The target is a bacterial haloacid dehalogenase-like hydrolase.

Target sequence: MLIAIDFDGTIAEHEFPDIGAPVPGAFEWMKRWQEAGAKLILWTMRSDGRSGDGSRENGPVLTEAVEFCRANGVEFFGVNQNPGQASWTQSPKAYAHVYVDDAGFNCPLRESRKAGNRPMVDWAVVGPRVLGMITSKSAK

Starting minibinder sequence: MFNRRMLLGKKYVTLNYGNVRIRVVPDGDYVHVFVKKGDEVAVYKVDAKDADREVNAIIKKWVSQ

Computed backbone of the complex, before any changes:
């Protein structure tokens, strides 16, 4: 099962261009999903180099996010892409079965530990719910 | 040289050694070490109890290159 996962507000608390603290449970549940057979795609607005309009230099913010996840024991099947989909589609959307994003409609959210910060993914709800989807498909 | 007391009352510490920037960020029982050297980046997760030793080893590795 392919799962596309956002970074800011989903894996790490909102702190762009820096990286915030890990969202509680994020790395633990992502590792459990991989152990259950899931393939993870990092699906983030972070990009290396200048902003899309050229107005500011962001630096290597995407590479840093990837390395942050690796340092926490998570490596991705794809980064801002599904590497297998070019064989059957020209769509720029990364194909996945599930998309986890704090901006996702009806995504379970919890308050940030940082006062005034945006809400973030509630992994205590999302983690086991998605695990159930992975194991249900594997059982079939 | 990094010492754990440098983090007292701070969200993080930034150390600059020429073109090497080290940012040390505590998170409970762990510390994340963000390294930038030109276009190269690395991130390390170390146990907070080992931070003095491990962070200084990372600095030595990157600064001695």
């Amino acid at each position: 099962m392919l799962i596309a996962i956002d970074f800011d507000g989903t894996i790490a608390e909102h702190e762009f261009p820096d990286i915030g603290a890990p969202v509680p449970g994020a790395f633990e549940w992502m590792k459990r999903w991989q152990e259950a057979g899931a393939k993870l795609i990092l699906w983030t607005m972070r990009s290396d180099g200048r902003s899309g309009d050229g107005s500011r230099e962001n630096g290597p913010v995407l590479t840093e996010a990837v390395e942050f996840c690796r340092a926490n024991g998570v490596e991705f099947f794809g980064v801002n892409q599904n590497p297998g989909q070019a064989s059957w589609t020209q769509s720029p959307k990364a194909y996945a079965h599930v998309y986890v994003d704090d901006a996702g409609f009806n995504c379970p959210l919890r308050e940030s530990r940082k006062a005034g910060n945006r809400p973030m993914v509630d992994w205590a709800v999302v983690g086991p719910r998605v695990l159930g989807m992975i194991t249900s498909k594997s059982a079939k | 040289m990094f010492n754990r007391r440098m983090l007292l009352g701070k969200k993080y510490v930034t150390l600059n050694y020429g073109n090497v920037r080290i940012r040390v960020v505590p998170d409970g029982d762990y510390v994340h070490v963000f390294v930038k050297k030109g276009d190269e980046v690395a991130v390390y997760k170390v146990d907070a109890k080992d931070a003095d030793r491990e962070v200084n080893a990372i600095i030595k590795k990157w600064v001695s290159q």

All structures and outcomes here were computed rather than measured, with each mutation's effect inferred from the predicted interface.

## Round 1: Lys36Thr

Lys36Thr, on the binder's third strand, lowered computed binding. The lysine had only grazed the target's Pro60 and Glu64, and threonine did the same, while the binder's Phe34 stopped packing against Glu64. A long, positive side chain may suit this acidic neighborhood better than a short, neutral one. The starting sequence remained the working design.

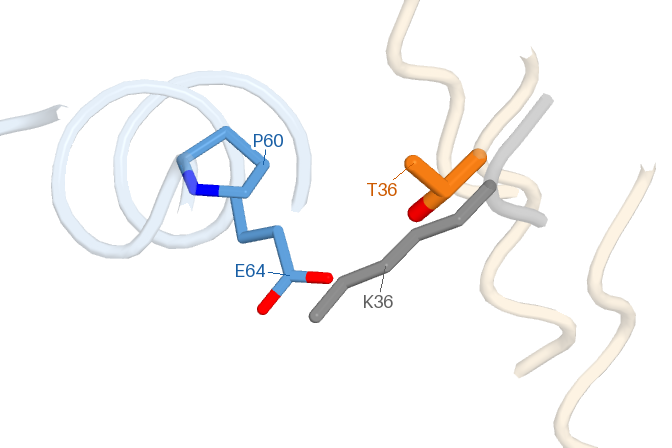
Lys36Thr beside target Pro60 and Glu64, with the old side chain in gray, the new one in orange and target residues in blue. Only one of the repeated predictions is pictured each time, with dashes for its possible hydrogen bonds; the text counts only contacts that most of the models share.

## Round 2: Lys11Glu

With Lys11Glu in a binder loop, the design was predicted to bind more tightly. Lys11 had placed its positive charge near the target's Lys114, and glutamate turned that likely repulsion into a salt bridge. It also sat close to the target's negative Glu15, but the exchange was apparently worthwhile. Elsewhere, the binder's Arg23 gained a hydrogen bond to the backbone of target Ile19. This became the working design.

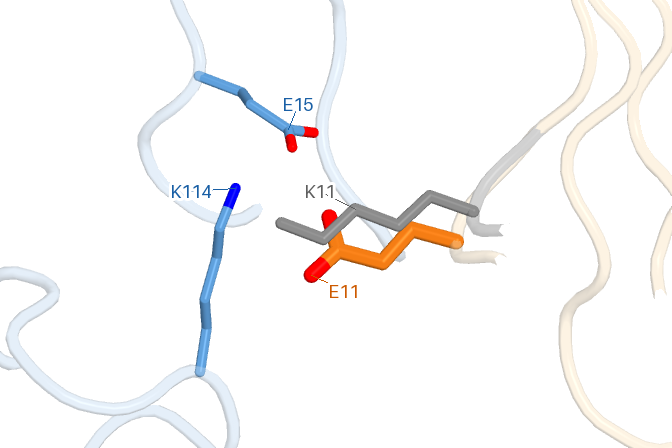
Lys11Glu with target Glu15 and Lys114.

## Round 3: Arg23His

Arg23His, on the second strand, sent computed binding sharply down. Arginine had lain against the target's Asp18 and hydrogen-bonded to the Ile19 backbone. With histidine, the model could not place the binder reliably. Histidine is shorter and mostly uncharged, so it probably lacked both the reach and the charge for this acidic loop. Arg23 was kept.

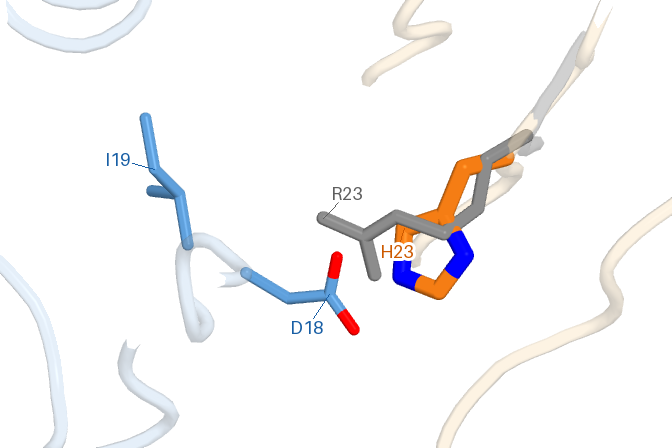
Arg23His with target Asp18 and Ile19.

## Round 4: Arg21Tyr and Val41Gln

Together, Arg21Tyr and Val41Gln were predicted to weaken binding greatly. Arg21, on the second strand, had made no consistent target contact, whereas Val41, on the fourth, had nestled against the target's Pro60, Thr63 and Glu64. The variant had no dependable binding position. A longer, polar glutamine might fit poorly in valine's place, but the two effects could not be separated. Neither mutation was retained.

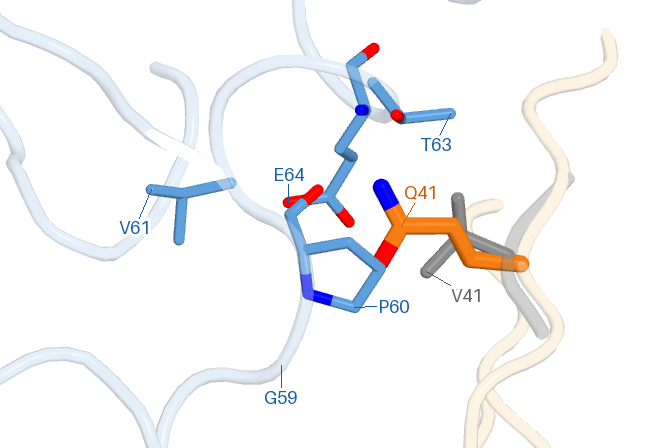
Val41Gln, laid onto the earlier design's pose, with target Gly59, Pro60, Val61, Thr63 and Glu64.

## Round 5: Asp27Ser

Computed binding fell steeply with Asp27Ser, on the second strand. Aspartate had rested against the target's Pro22, which the smaller serine only brushed, and the binder's Val41 lost its contact with target Glu64. Charge may also have mattered, since Asp27 had formed a salt bridge with target Arg113 in the starting model, though not in the working design's. The aspartate stayed.

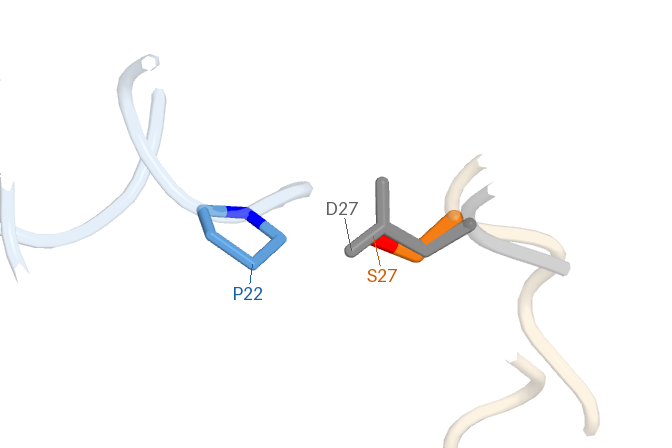
Asp27Ser with target Pro22.

## Round 6: His32Ile

The design carrying His32Ile, on the third strand, was predicted to bind much more weakly. Histidine had packed against the target's Pro22 and Phe68 and hydrogen-bonded to Asn72. Isoleucine kept the packing, but its hydrocarbon side chain could not make the hydrogen bond, and the binder shifted on the target. This suggested that the site needed a polar group as well as bulk. The mutation was discarded.

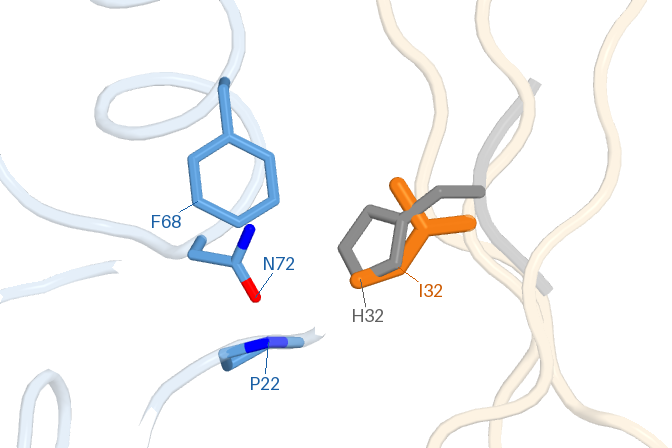
His32Ile with target Pro22, Phe68 and Asn72.

## Round 7: Glu11Val and Phe34Val

Pairing Glu11Val with Phe34Val caused a large drop in computed binding. The loop mutation removed the charge that had paired with target Lys114. The other, on the third strand, removed an aromatic ring that had lain against the target's Ile19, Glu64 and Phe68, a span valine is probably too small to cover. No reliable complex emerged, and either loss could have been responsible. The working design was unchanged.

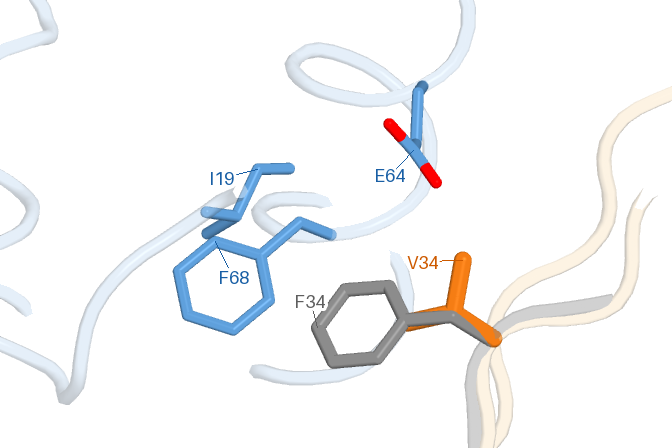
Phe34Val, laid onto the earlier design's pose, with target Ile19, Glu64 and Phe68.

## Round 8: Lys36Arg and Val43Ile

Lys36Arg and Val43Ile gave a design predicted to bind far more weakly. In the working design, Lys36 had hydrogen-bonded to the backbone of target Asn58 and formed a salt bridge with Glu64. Arginine kept the hydrogen bond but gave up the bridge, lying against the target's Gly59 and Pro60.

On the fourth strand, Val43 had packed against target Glu67 and Phe68, and isoleucine also reached Glu64. Meanwhile, binder Phe34 lost contact with Glu64, and binder Lys45 with target Ala71. The larger side chains may have disturbed a close fit, although neither could be blamed individually. Both were dropped.

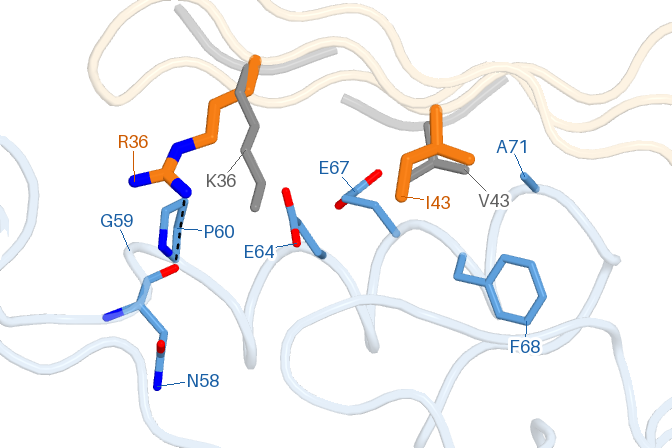
Val43Ile and Lys36Arg with target Asn58, Gly59, Pro60, Glu64, Glu67, Phe68 and Ala71.

## Round 9: Glu11Met and Val43Pro

Computed binding went down markedly with Glu11Met and Val43Pro, and the binder's placement became uncertain. Methionine could not replace glutamate's salt bridge to target Lys114. Proline lacks a backbone amide hydrogen and tends to disrupt sheets, so it may have distorted the strand that had held Val43 against the target's Glu67 and Phe68. Their separate costs remained unknown, and neither was carried forward.

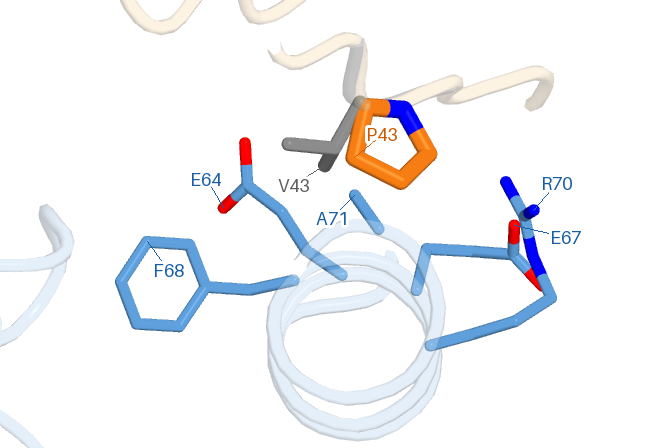
Val43Pro, laid onto the earlier design's pose, with target Glu64, Glu67, Phe68, Arg70 and Ala71.

## Round 10: Arg23Gln

Arg23Gln was predicted to loosen binding substantially. Glutamine can donate hydrogen bonds, yet the model found no convincing arrangement to replace arginine's contacts with target Asp18 and Ile19. As with histidine, polarity alone seemed insufficient without arginine's length and positive charge. The working design kept Arg23.

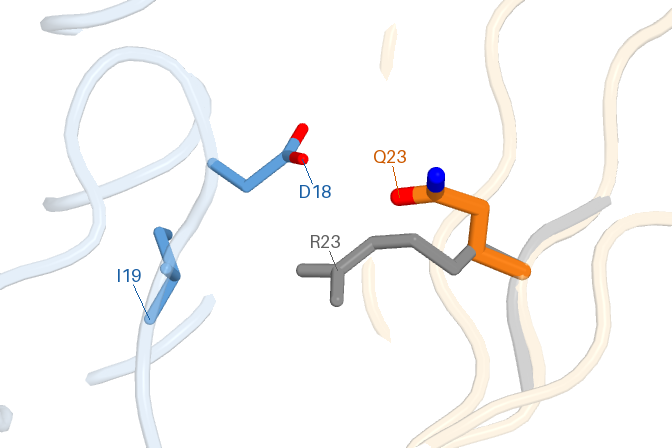
Arg23Gln, laid onto the earlier design's pose, with target Asp18 and Ile19.

## Round 11: Arg21Leu

After Arg21Leu, computed binding dropped heavily. The variant could not be positioned with confidence, although Arg21 had had no lasting target partner, so the contacts did not explain the result. Its charge may have helped at a distance, near the target's Asp18. The result also cautioned against blaming round 4 on Val41Gln alone. Leucine was not adopted.

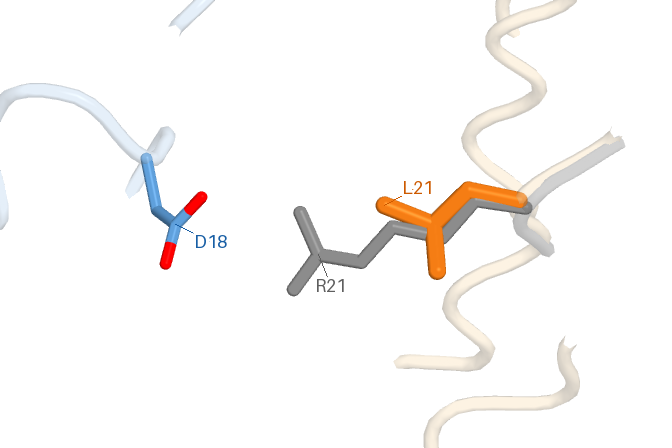
Arg21Leu, laid onto the earlier design's pose, with target Asp18.

## Round 12: His32Leu

Predicted binding was much weaker with His32Leu. Leucine lost histidine's packing against target Pro22 and its hydrogen bond to Asn72, and only skimmed Phe68 and Asn72. Binder Arg21 gained a salt bridge with target Asp18, and target Ala71 exchanged its contact with binder Lys45 for one with Val43, but these changes evidently did not compensate. Like isoleucine, leucine offered neither a flat ring nor a polar group. His32 stayed.

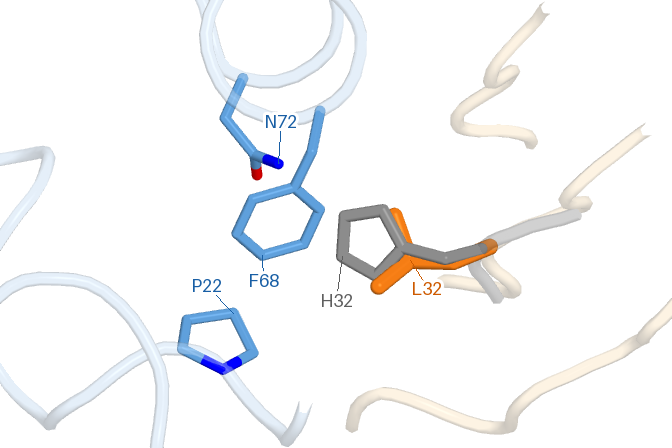
His32Leu with target Pro22, Phe68 and Asn72.

## Round 13: Glu11Asp and Arg23Tyr

The combination of Glu11Asp and Arg23Tyr cut computed binding severely, leaving no trustworthy model of the complex. Aspartate preserved the negative charge but shortened the reach toward target Lys114. Tyrosine put a neutral ring where arginine had met target Asp18 and Ile19. Earlier results made the loss of Arg23 a plausible cause, leaving aspartate's own effect unknown. Both mutations were set aside.

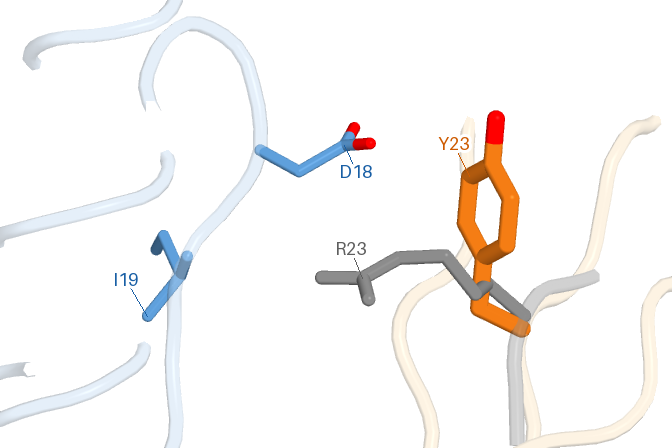
Arg23Tyr, laid onto the earlier design's pose, with target Asp18 and Ile19.

## Round 14: Arg23Val and Lys45Phe

With Arg23Val and Lys45Phe, the binder was predicted to bind far less tightly. Valine's side chain could not reproduce arginine's hydrogen bond to target Ile19. Lys45, on the fourth strand, had touched target Ala71 and hydrogen-bonded to Asn72, a bond phenylalanine could not supply. The model settled on no credible placement, and the cost of each mutation was unresolved. Neither was kept.

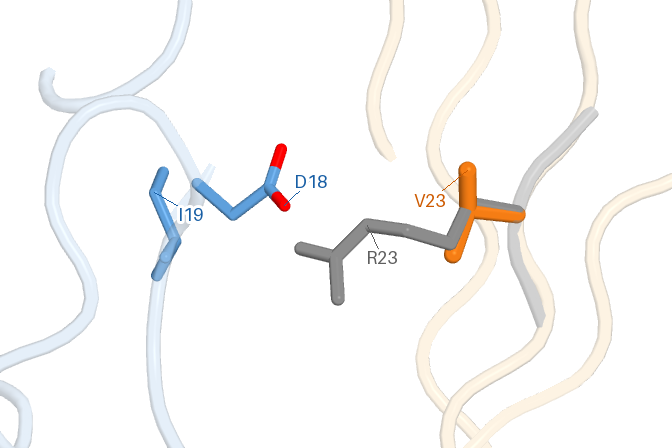
Arg23Val, laid onto the earlier design's pose, with target Asp18 and Ile19.

## Round 15: Arg23Asn and His32Tyr

Arg23Asn with His32Tyr brought computed binding down a long way. The short asparagine lost arginine's hold on target Asp18 and Ile19. Tyrosine packed against target Phe68 and Asn72 and preserved the hydrogen bond to Asn72, but lacked histidine's contact with Pro22. The binder moved, its Val43 meeting target Ala71 and its Glu11 parting from Lys114. Losing Arg23 again could have accounted for the decline, so tyrosine's own effect was unclear. The working design stood.

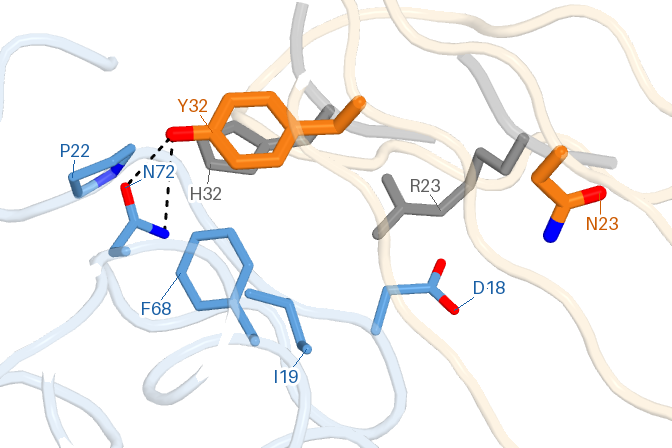
His32Tyr and Arg23Asn with target Asp18, Ile19, Pro22, Phe68 and Asn72.

## Round 16: Val25Ala and His32Tyr

Val25Ala with His32Tyr raised computed binding. Neither valine nor alanine at position 25, on the second strand, made regular contact with the target. Tyrosine retained histidine's packing against target Pro22 and Phe68 and its hydrogen bond to Asn72, and added packing against Asn72, while binder Lys45 lost contact with target Ala71.

A larger ring with a polar tip plausibly suited this site, and the result pointed toward Arg23Asn as the problem in round 15. Tyrosine was never tested alone, however, and Val25Ala may have helped indirectly. Both mutations entered the working design.

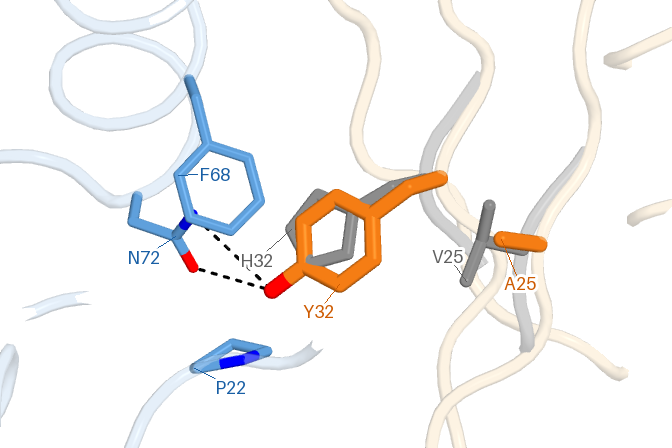
His32Tyr and Val25Ala, with target Pro22, Phe68 and Asn72.

## What the predictions favor

The best design carried Lys11Glu, Val25Ala and His32Tyr. It had a confidently modelled interface and was predicted to bind much more tightly than the starting design.

Final sequence: MFNRRMLLGKEYVTLNYGNVRIRVAPDGDYVYVFVKKGDEVAVYKVDAKDADREVNAIIKKWVSQ

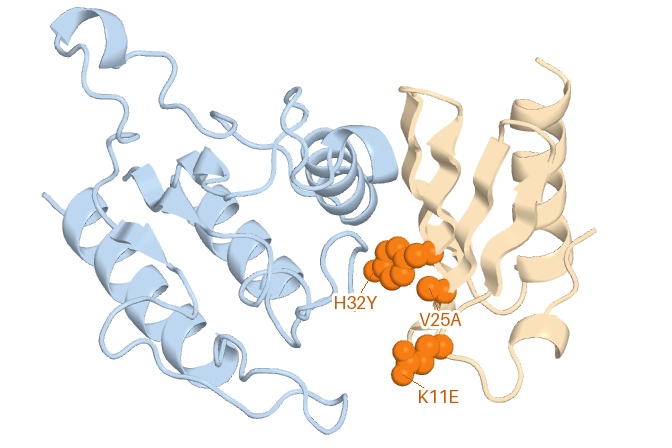
The final complex, with the target in pale blue, the binder in pale orange and side chains that differ from the start as orange spheres.

Against the target's loops, the predictions favor complementary charges: glutamate at binder position 11 for Lys114, aspartate at 27 for Arg113, and arginine at 23, which formed salt bridges with Glu15 and Asp18 in the final model. Every variant lacking Arg23 fared much worse. Arg21 also appears worth keeping, despite having no consistent partner.

Along the target's helical surface, they favor an aromatic side chain with a polar group at binder position 32, covering Pro22 and Phe68 while hydrogen-bonding to Asn72. Phe34 supplied a broad ring against target Ile19, Glu64 and Phe68, with compact valines at 41 and 43 alongside. Lys36 reached target Asn58 and Glu64, and Lys45 reached Asn72. The evidence for positions 34, 41, 43 and 45 is less direct, because they changed only in pairs of mutations.

The predictions argue against a positive charge at 11, removal of either arginine at 21 or 23, serine at 27, a purely aliphatic side chain at 32 and threonine at 36. Proline within a contact strand and extra bulk where the fit is already close also call for caution.